The target is the thiamine biosynthesis protein ThiS from Actinomycetes.

Target sequence: MVTIVVPSVWTADRRSYFTVQEGPLFEVLRRFVAQRPECRGRVFGADGEPLMFVNVSVDDRMVPRRERAGTVVPAGSTVILISPIAGG

Starting nanobody, numbered sequentially along its chain: QVQLQESGGGLVQAGGSLRLSCAASERISSISSVGWFRQGPGKEREFAAAIRLKGGSTYYADSVKGRFTISRDNDKNTVYLQMNSLKPDDTAVYYCAAPRLPGGYISISADFYDYWGQGTQVTVSS

This is the structural model for those sequences.
Amino acid sequence: MVTIVVPSVWTADRRSYFTVQEGPLFEVLRRFVAQRPECRGRVFGADGEPLMFVNVSVDDRMVPRRERAGTVVPAGSTVILISPIAGG
Amino acid sequence: QVQLQESGGGLVQAGGSLRLSCAASERISSISSVGWFRQGPGKEREFAAAIRLKGGSTYYADSVKGRFTISRDNDKNTVYLQMNSLKPDDTAVYYCAAPRLPGGYISISADFYDYWGQGTQVTVSS
């Protein structure tokens, strides 16, 4: 299992912490959105790809956009999603 | 500077097993992860398995999942790839690799890895 941390303003109940199964980064993100469908537009574009302006870190390491497709999130990791465009 | 050296390759009949070793010249604590890649005759180099050394989390390509097991020795600077139920399609030069930068994740992309061993030949006959 991995922990997903999102800005509290993304969720109606202000929750920031979620738990999903580990694995390829894009699958981890899809699992999060499946739990919180209202967050889909914050994470993915209309083309189904992760948005370029959302920053992703895994255990204190920022994942460059070019590395996202090959990145695998290990069990016990924390994934942090950061938007430089404040949703507030 | 990390130097990696594979060993344990050889000729084996289909259905057999081999254990590959990847020895590192530096303390393994300075290496965030190790990946195994392979290149078969006339094929592109492809991902086989990886391990994050902190915590021991592993990830496998679908083609080897359930047959290969990646592990490490806590007291040695060595990562192992146990290969069971080998098939002729597993014939390849096997490489171990490590990234230069510390990180909290692993990767299936060869471009992620900076240090590479010279490779060990595995040949599986019918």

Every gain, loss and neutral result described here, like every structure, is computed rather than measured.

Q: The starting nanobody is the first template, the best design so far. Its Tyr59 rests on target Pro24 and Val72. Its Tyr105 contacts target Val58, Val63 and Thr71 and hydrogen-bonds to Arg61 and Glu67, while its Ile106 lies against Val72 and pairs with that backbone. What does Y59R/Y105F/I106N do?

A: It is predicted to be severely damaging. The candidate cannot be placed reliably on the target. Losing nonpolar contact at 59 and 106 or the hydroxyl at 105 could each contribute.

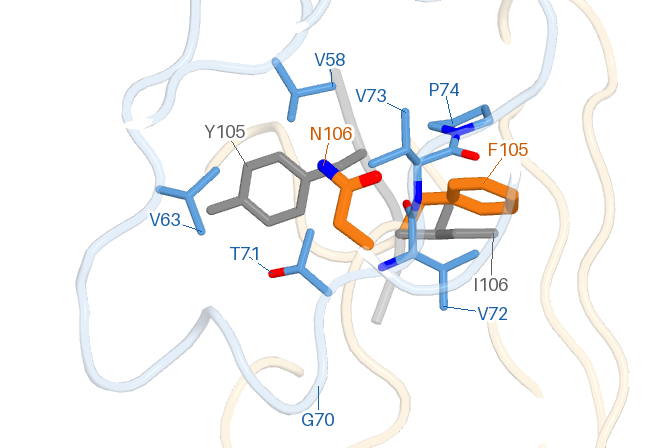
Y105F and I106N overlaid on the template's pose near target Val58, Val63 and Val72, with old side chains gray, new ones orange and target residues blue. In every panel, a dashed line is a polar contact in that particular model; the text counts only contacts that most of the models share.

Q: Binder Arg52 forms a salt bridge with target Asp59, contacts Pro74 and hydrogen-bonds to Ser77. Binder Gly104 skims the same patch, and Tyr105 reaches target Val58, Val63 and Glu67. How does R52Y/G104D/Y105L fare?

A: The predicted effect is strongly negative, again with an uncertain binding position. Removing a positive charge and adding a negative one near target Asp59 is plausibly unfavorable, though the lost Tyr105 ring may also matter.

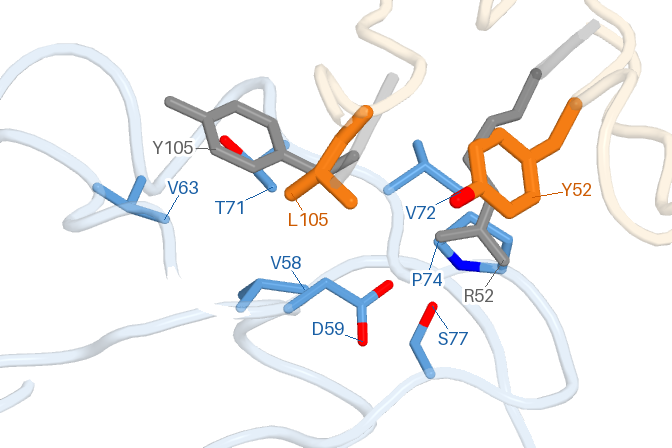
Y105L and R52Y with target Val58, Asp59, Val63 and Pro74.

Q: In CDR3, binder Leu101 and Pro102 each make a backbone hydrogen bond to target Arg61. What follows from L101R/P102Q?

A: The pair is predicted to be advantageous and enters the template. Gln102 keeps the backbone bond, while Arg101 forms a salt bridge with target Glu67, in a helix. That bridge may outweigh the new arginine's closeness to like-charged target Arg66, although neither change is tested alone.

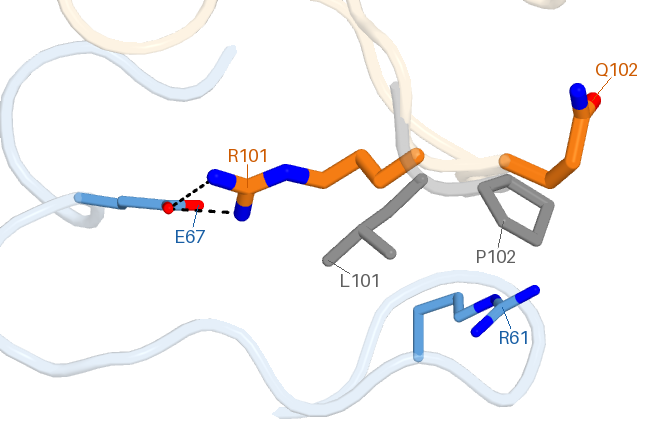
L101R and P102Q with target Arg61 and Glu67.

Q: Binder Ser57 sits against target Pro74, Ser107 hydrogen-bonds to the backbone of target Gly70, and Phe112 grazes target Glu67. What is expected of S57A/S107K/F112G?

A: This candidate is predicted to be highly damaging, and no dependable complex emerges. Lysine may be unable to replace serine's short hydrogen bond, and glycine could loosen CDR3, but the causes cannot be separated.

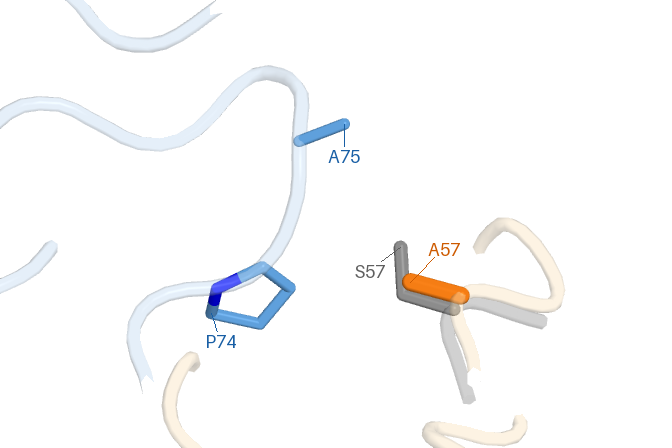
S57A with target Pro74 and Ala75.

Q: Binder Ser57 touches target Pro74, and Ile106 meets target Val72 through both side chain and backbone. How does S57I/I106K compare with the template?

A: The predicted effect is large and negative. With the placement in doubt, new contacts are unknown. A charged lysine may suit the valine surface poorly, or branched isoleucine may fit badly at 57.

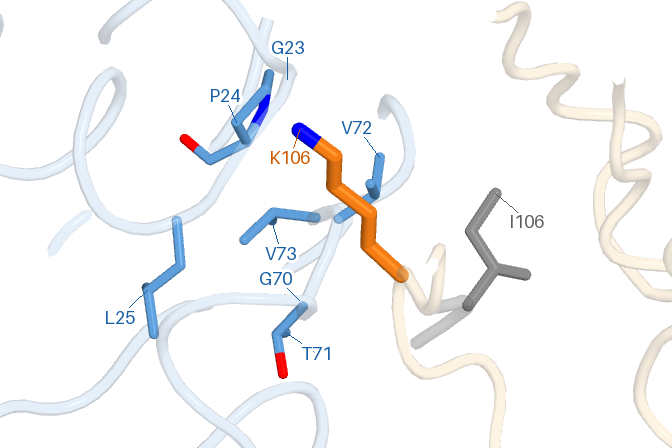
I106K overlaid on the template's pose near target Pro24, Thr71 and Val72.

Q: Binder Gly104 makes only glancing contact with target Val58, Asp59, Arg61, Pro74 and Ser77. What happens with G104M alone?

A: It is predicted to be very damaging. Methionine does settle against target Asp59 and Arg61, but a long nonpolar side chain probably suits these charged residues poorly and may crowd the loop. Added contact is not necessarily useful contact.

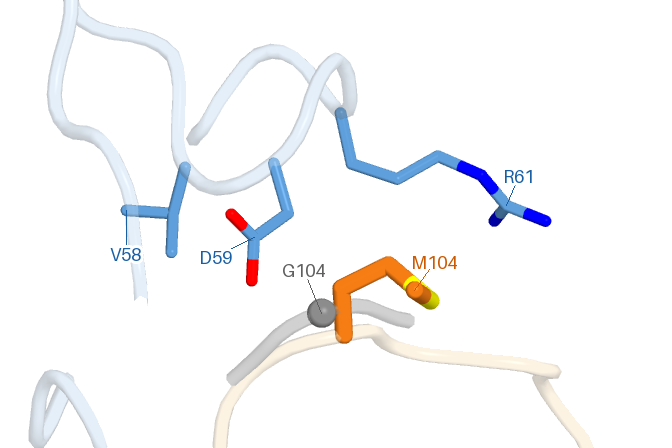
G104M with target Val58, Asp59 and Arg61.

Q: Binder Arg52 pairs with target Asp59, Gln102 bonds through its backbone to target Arg61, and Gly104 lies lightly beside both target residues. What about R52S/Q102P/G104N?

A: The predicted effect is sharply negative. Ser52 has no lasting contact, the restored Pro102 only brushes target Arg61, and Asn104 just reaches Asp59 and Pro74. The missing salt bridge is a likely contributor, though it is not isolated here.

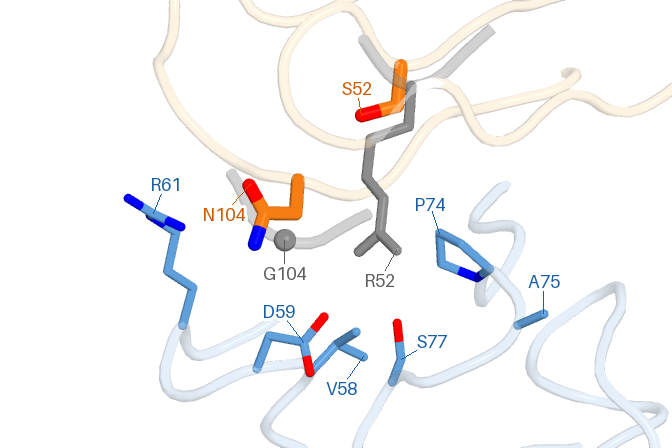
G104N and R52S with target Asp59, Arg61, Pro74 and Ser77.

Q: Binder Tyr59 covers target Pro24 and Val72. Tyr105 lies on target Val58, Val63 and Thr71 and hydrogen-bonds to Glu67, which binder Phe112 grazes. Where does Y59L/Y105K/F112K lead?

A: It is predicted to be severely damaging, leaving no trustworthy binding arrangement. The aromatic rings all go at once, and lysine at 105 would bring charge to a largely nonpolar patch, which may explain part of the loss.

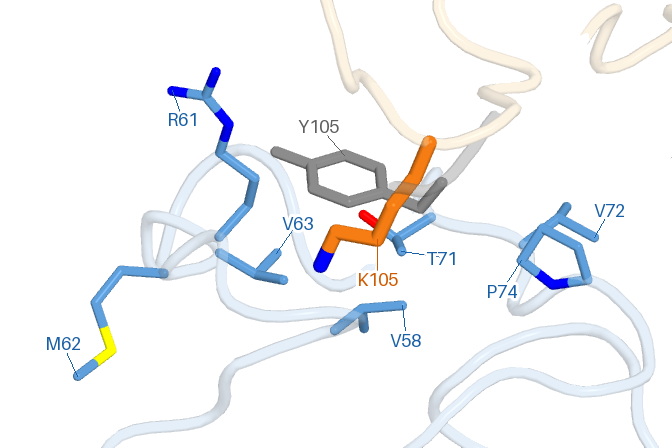
Y105K overlaid on the template's pose near target Val58, Arg61, Val63 and Thr71.

Q: Binder Arg52 contacts target Asp59, Pro74 and Ser77. What is the effect of R52I by itself?

A: The predicted effect is strongly negative. Isoleucine still rests on target Pro74 but loses the salt bridge to Asp59 and the hydrogen bond to Ser77. Nonpolar contact therefore seems insufficient here, consistent with the earlier tyrosine and serine candidates.

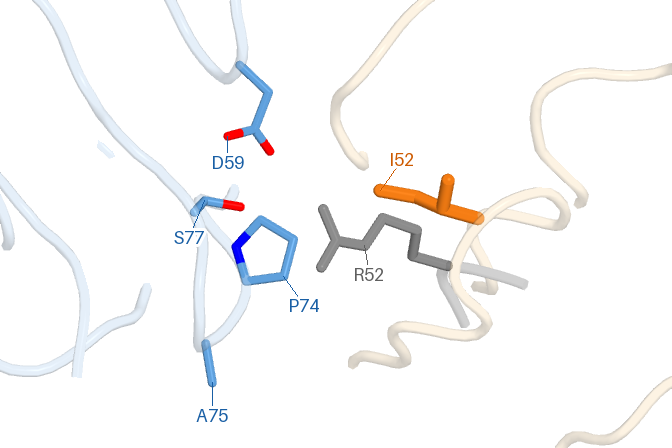
R52I with target Asp59, Pro74 and Ser77.

Q: Binder Tyr105 sets its ring against target Val58, Val63 and Thr71 and hydrogen-bonds to Glu67. How does Y105D fare?

A: This change is predicted to be highly damaging. Aspartate gains a salt bridge with target Arg61 but gives up the tyrosine's contacts. Covering the valines while bonding to Glu67 appears to be worth much more than this charge pair.

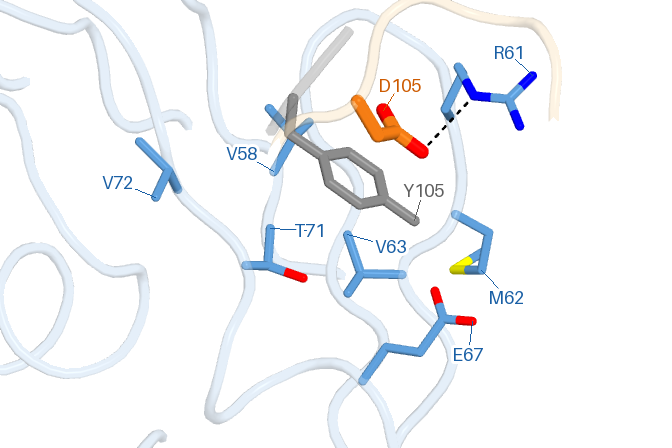
Y105D with target Val58, Arg61, Val63 and Glu67.

Q: Binder Ser57 meets target Pro74, Gly104 skirts target Asp59, and Tyr105 spans the target's valine patch and Glu67. What does S57A/G104N/Y105W do?

A: The predicted effect is negative. Ala57 scarcely reaches target Pro74, while Asn104 hydrogen-bonds to the backbone of target Val58 and Asp59. Trp105 covers target Val58, Arg61, Val63 and Thr71 but lacks the Glu67 bond. The losses at 57 and 105 may outweigh the new bonds.

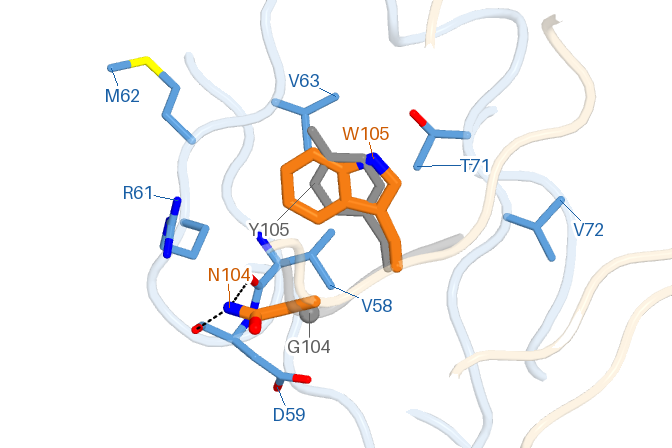
Y105W and G104N with target Val58, Asp59, Arg61 and Val63.

Q: Binder Ser57, in CDR2, rests on target Pro74. What comes of S57Y?

A: It is predicted to be advantageous, and Tyr57 joins the template. The ring now contacts target Glu22, Val72, Pro74 and Ala75. A broad, flat side chain probably covers this loop surface better than serine can, and here the gain belongs to a single change.

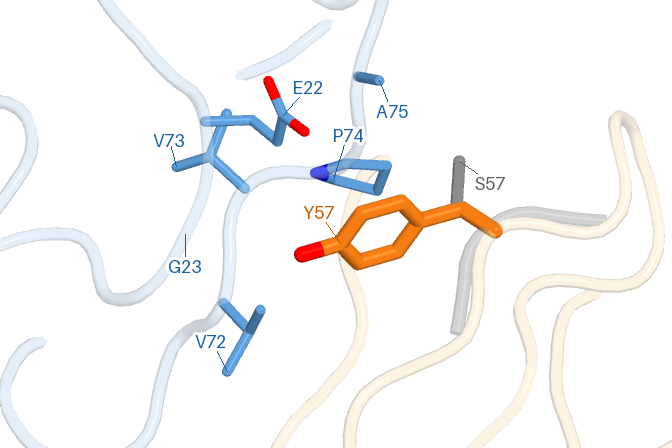
S57Y with target Glu22, Val72, Pro74 and Ala75.

Q: Binder Gly104 lightly touches target Asp59, Ile106 lies against target Val72 and pairs with its backbone, and Asp114 has no consistent target contact. How does G104N/I106L/D114E compare?

A: The candidate is predicted to be tolerated, with no clear gain, so the template stands. Asn104 contacts target Asp59 and bonds to its backbone. Leu106 keeps the backbone pairing but loses the close side-chain contact, and Glu114 stays clear of the target. Small gains and losses may cancel.

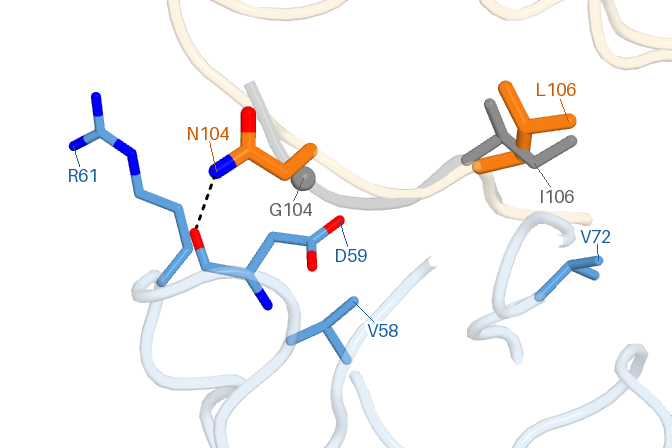
G104N and I106L with target Val58, Asp59, Arg61 and Val72.

Q: With binder Gly104 still near target Asp59 and Ile106 still on target Val72, what does G104N/I106L do without the change at 114?

A: The predicted effect is neutral, and the template is kept. Asn104 leans on target Asp59, this time without the hydrogen bond, and Leu106 pairs with the Val72 backbone. D114E thus seems unimportant, and position 104 apparently has room for a modest polar side chain.

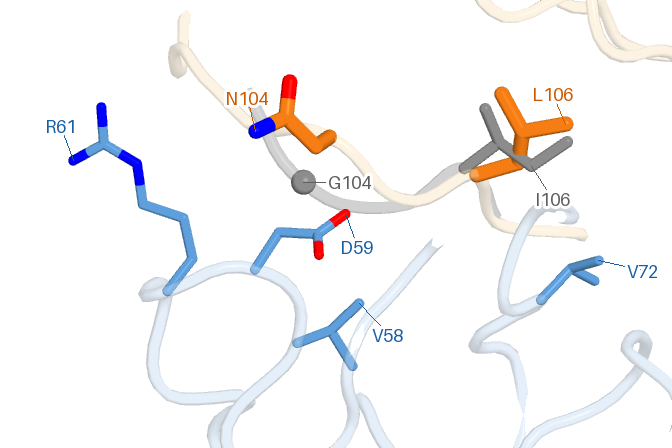
I106L and G104N with target Asp59, Arg61 and Val72.

Q: Binder Tyr105 contacts target Val58, Arg61, Val63 and Thr71 and bonds to Glu67, while Ile106 adjoins target Val72. What is the result of Y105W/I106Q?

A: It is predicted to be very damaging. Tryptophan extends its contacts to target Pro74 but again lacks the Glu67 bond, and glutamine retains only the backbone pairing. Either the missing tyrosine hydroxyl or a polar group beside Val72 could be responsible.

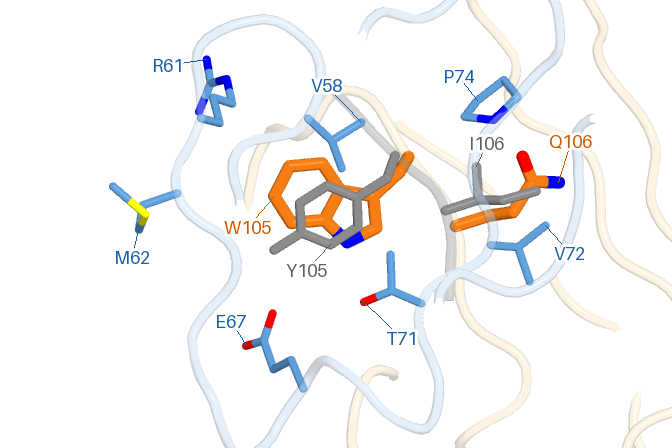
Y105W and I106Q with target Val58, Arg61, Glu67 and Val72.

Q: Binder Ile108 sits on target Gly70, and their backbones share a hydrogen bond. How does I108Y fare?

A: The predicted effect is negative. Tyrosine keeps those contacts, reaches target Val72 and hydrogen-bonds to the backbone of Ala69. Binder Arg101 also comes close to like-charged target Arg66. The larger ring may shift the loop unfavorably, but the contacts do not clearly explain the loss.

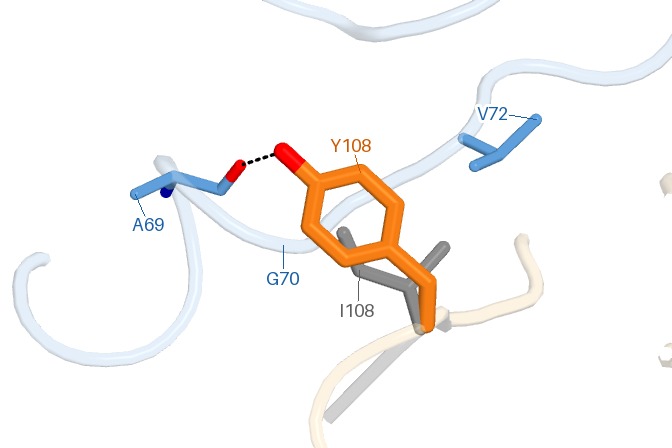
I108Y with target Ala69, Gly70 and Val72.

Q: Binder Gly103 brushes target Arg61, Ile106 contacts and pairs with target Val72, and Ser109 grazes target Gly70. What follows from G103T/I106L/S109D?

A: The combination is predicted to be advantageous and becomes the template. Thr103 and Asp109 remain marginal contacts, and Leu106 keeps the backbone bond, so the contacts offer no explanation. Replacing glycine might steady the loop, but no individual change can be credited.

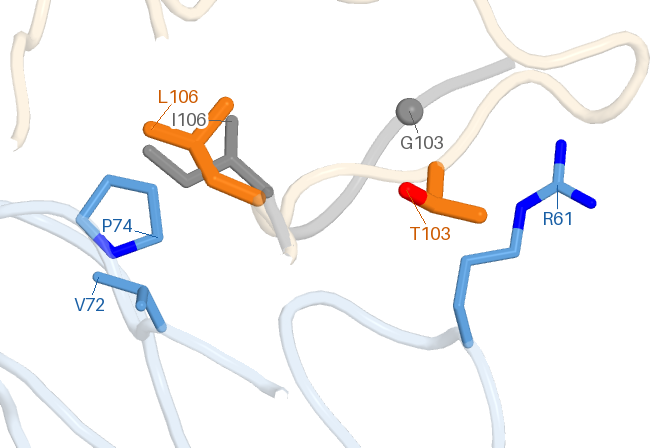
I106L and G103T with target Arg61, Val72 and Pro74.

Q: Binder Tyr57 lies on target Glu22, Pro74 and Ala75, Tyr59 on target Pro24 and Val72, and Phe112 just reaches target Glu67. What does Y57E/Y59V/F112Y do?

A: It is predicted to be damaging. Glu57 keeps only target Pro74, Val59 keeps only Val72, and Tyr112 remains peripheral. Reduced coverage of the target's loops is a likely cause, perhaps along with repulsion between binder Glu57 and target Glu22.

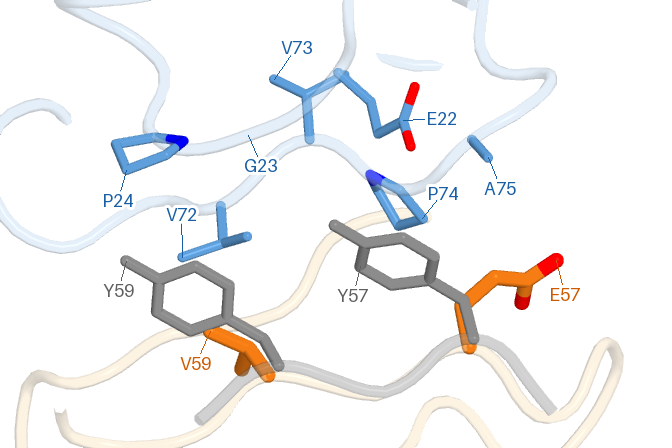
Y57E and Y59V with target Glu22, Pro24, Val72 and Pro74.

The best design overall carries S57Y/L101R/P102Q/G103T/I106L/S109D. It is predicted to be far better than the start, and its interface is modelled with confidence.

Final sequence: QVQLQESGGGLVQAGGSLRLSCAASERISSISSVGWFRQGPGKEREFAAAIRLKGGYTYYADSVKGRFTISRDNDKNTVYLQMNSLKPDDTAVYYCAAPRRQTGYLSIDADFYDYWGQGTQVTVSS

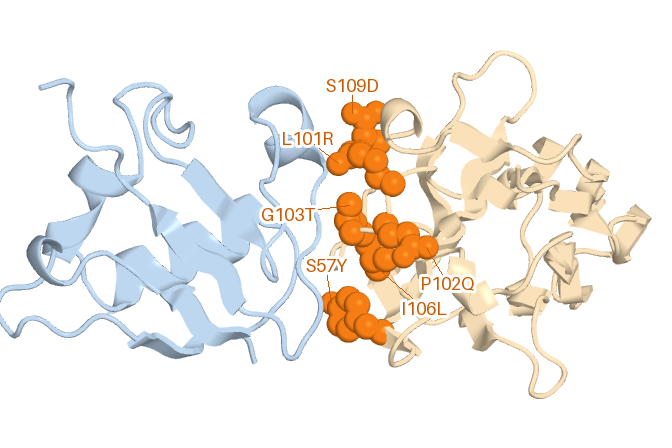
The whole final complex, with the target pale blue, the binder pale orange and side chains that differ from the start as orange spheres.

Against ThiS, the predictions favor a CDR2 with arginine at 52 to pair with target Asp59, and tyrosines at 57 and 59 to cover the loops around target Glu22, Pro24, Val72 and Pro74. The evidence at 59 comes only from combined changes.

In CDR3 they favor tyrosine at 105, which both covers target Val58, Val63 and Thr71 and bonds to Glu67. Arginine at 101 also reaches Glu67, and comes with a glutamine at 102 whose backbone bonds to target Arg61. Binder positions 106 to 108 hold the target backbone at Val72 and Gly70, with leucine or isoleucine at 106, serine at 107 and isoleucine at 108. Thr103 and Asp109 accompany a predicted gain without a clear role.

The predictions argue against replacing Arg52 or Tyr105, and against methionine at 104 or tyrosine at 108. Polar or charged side chains at 106 also look risky, though they appear only alongside other changes.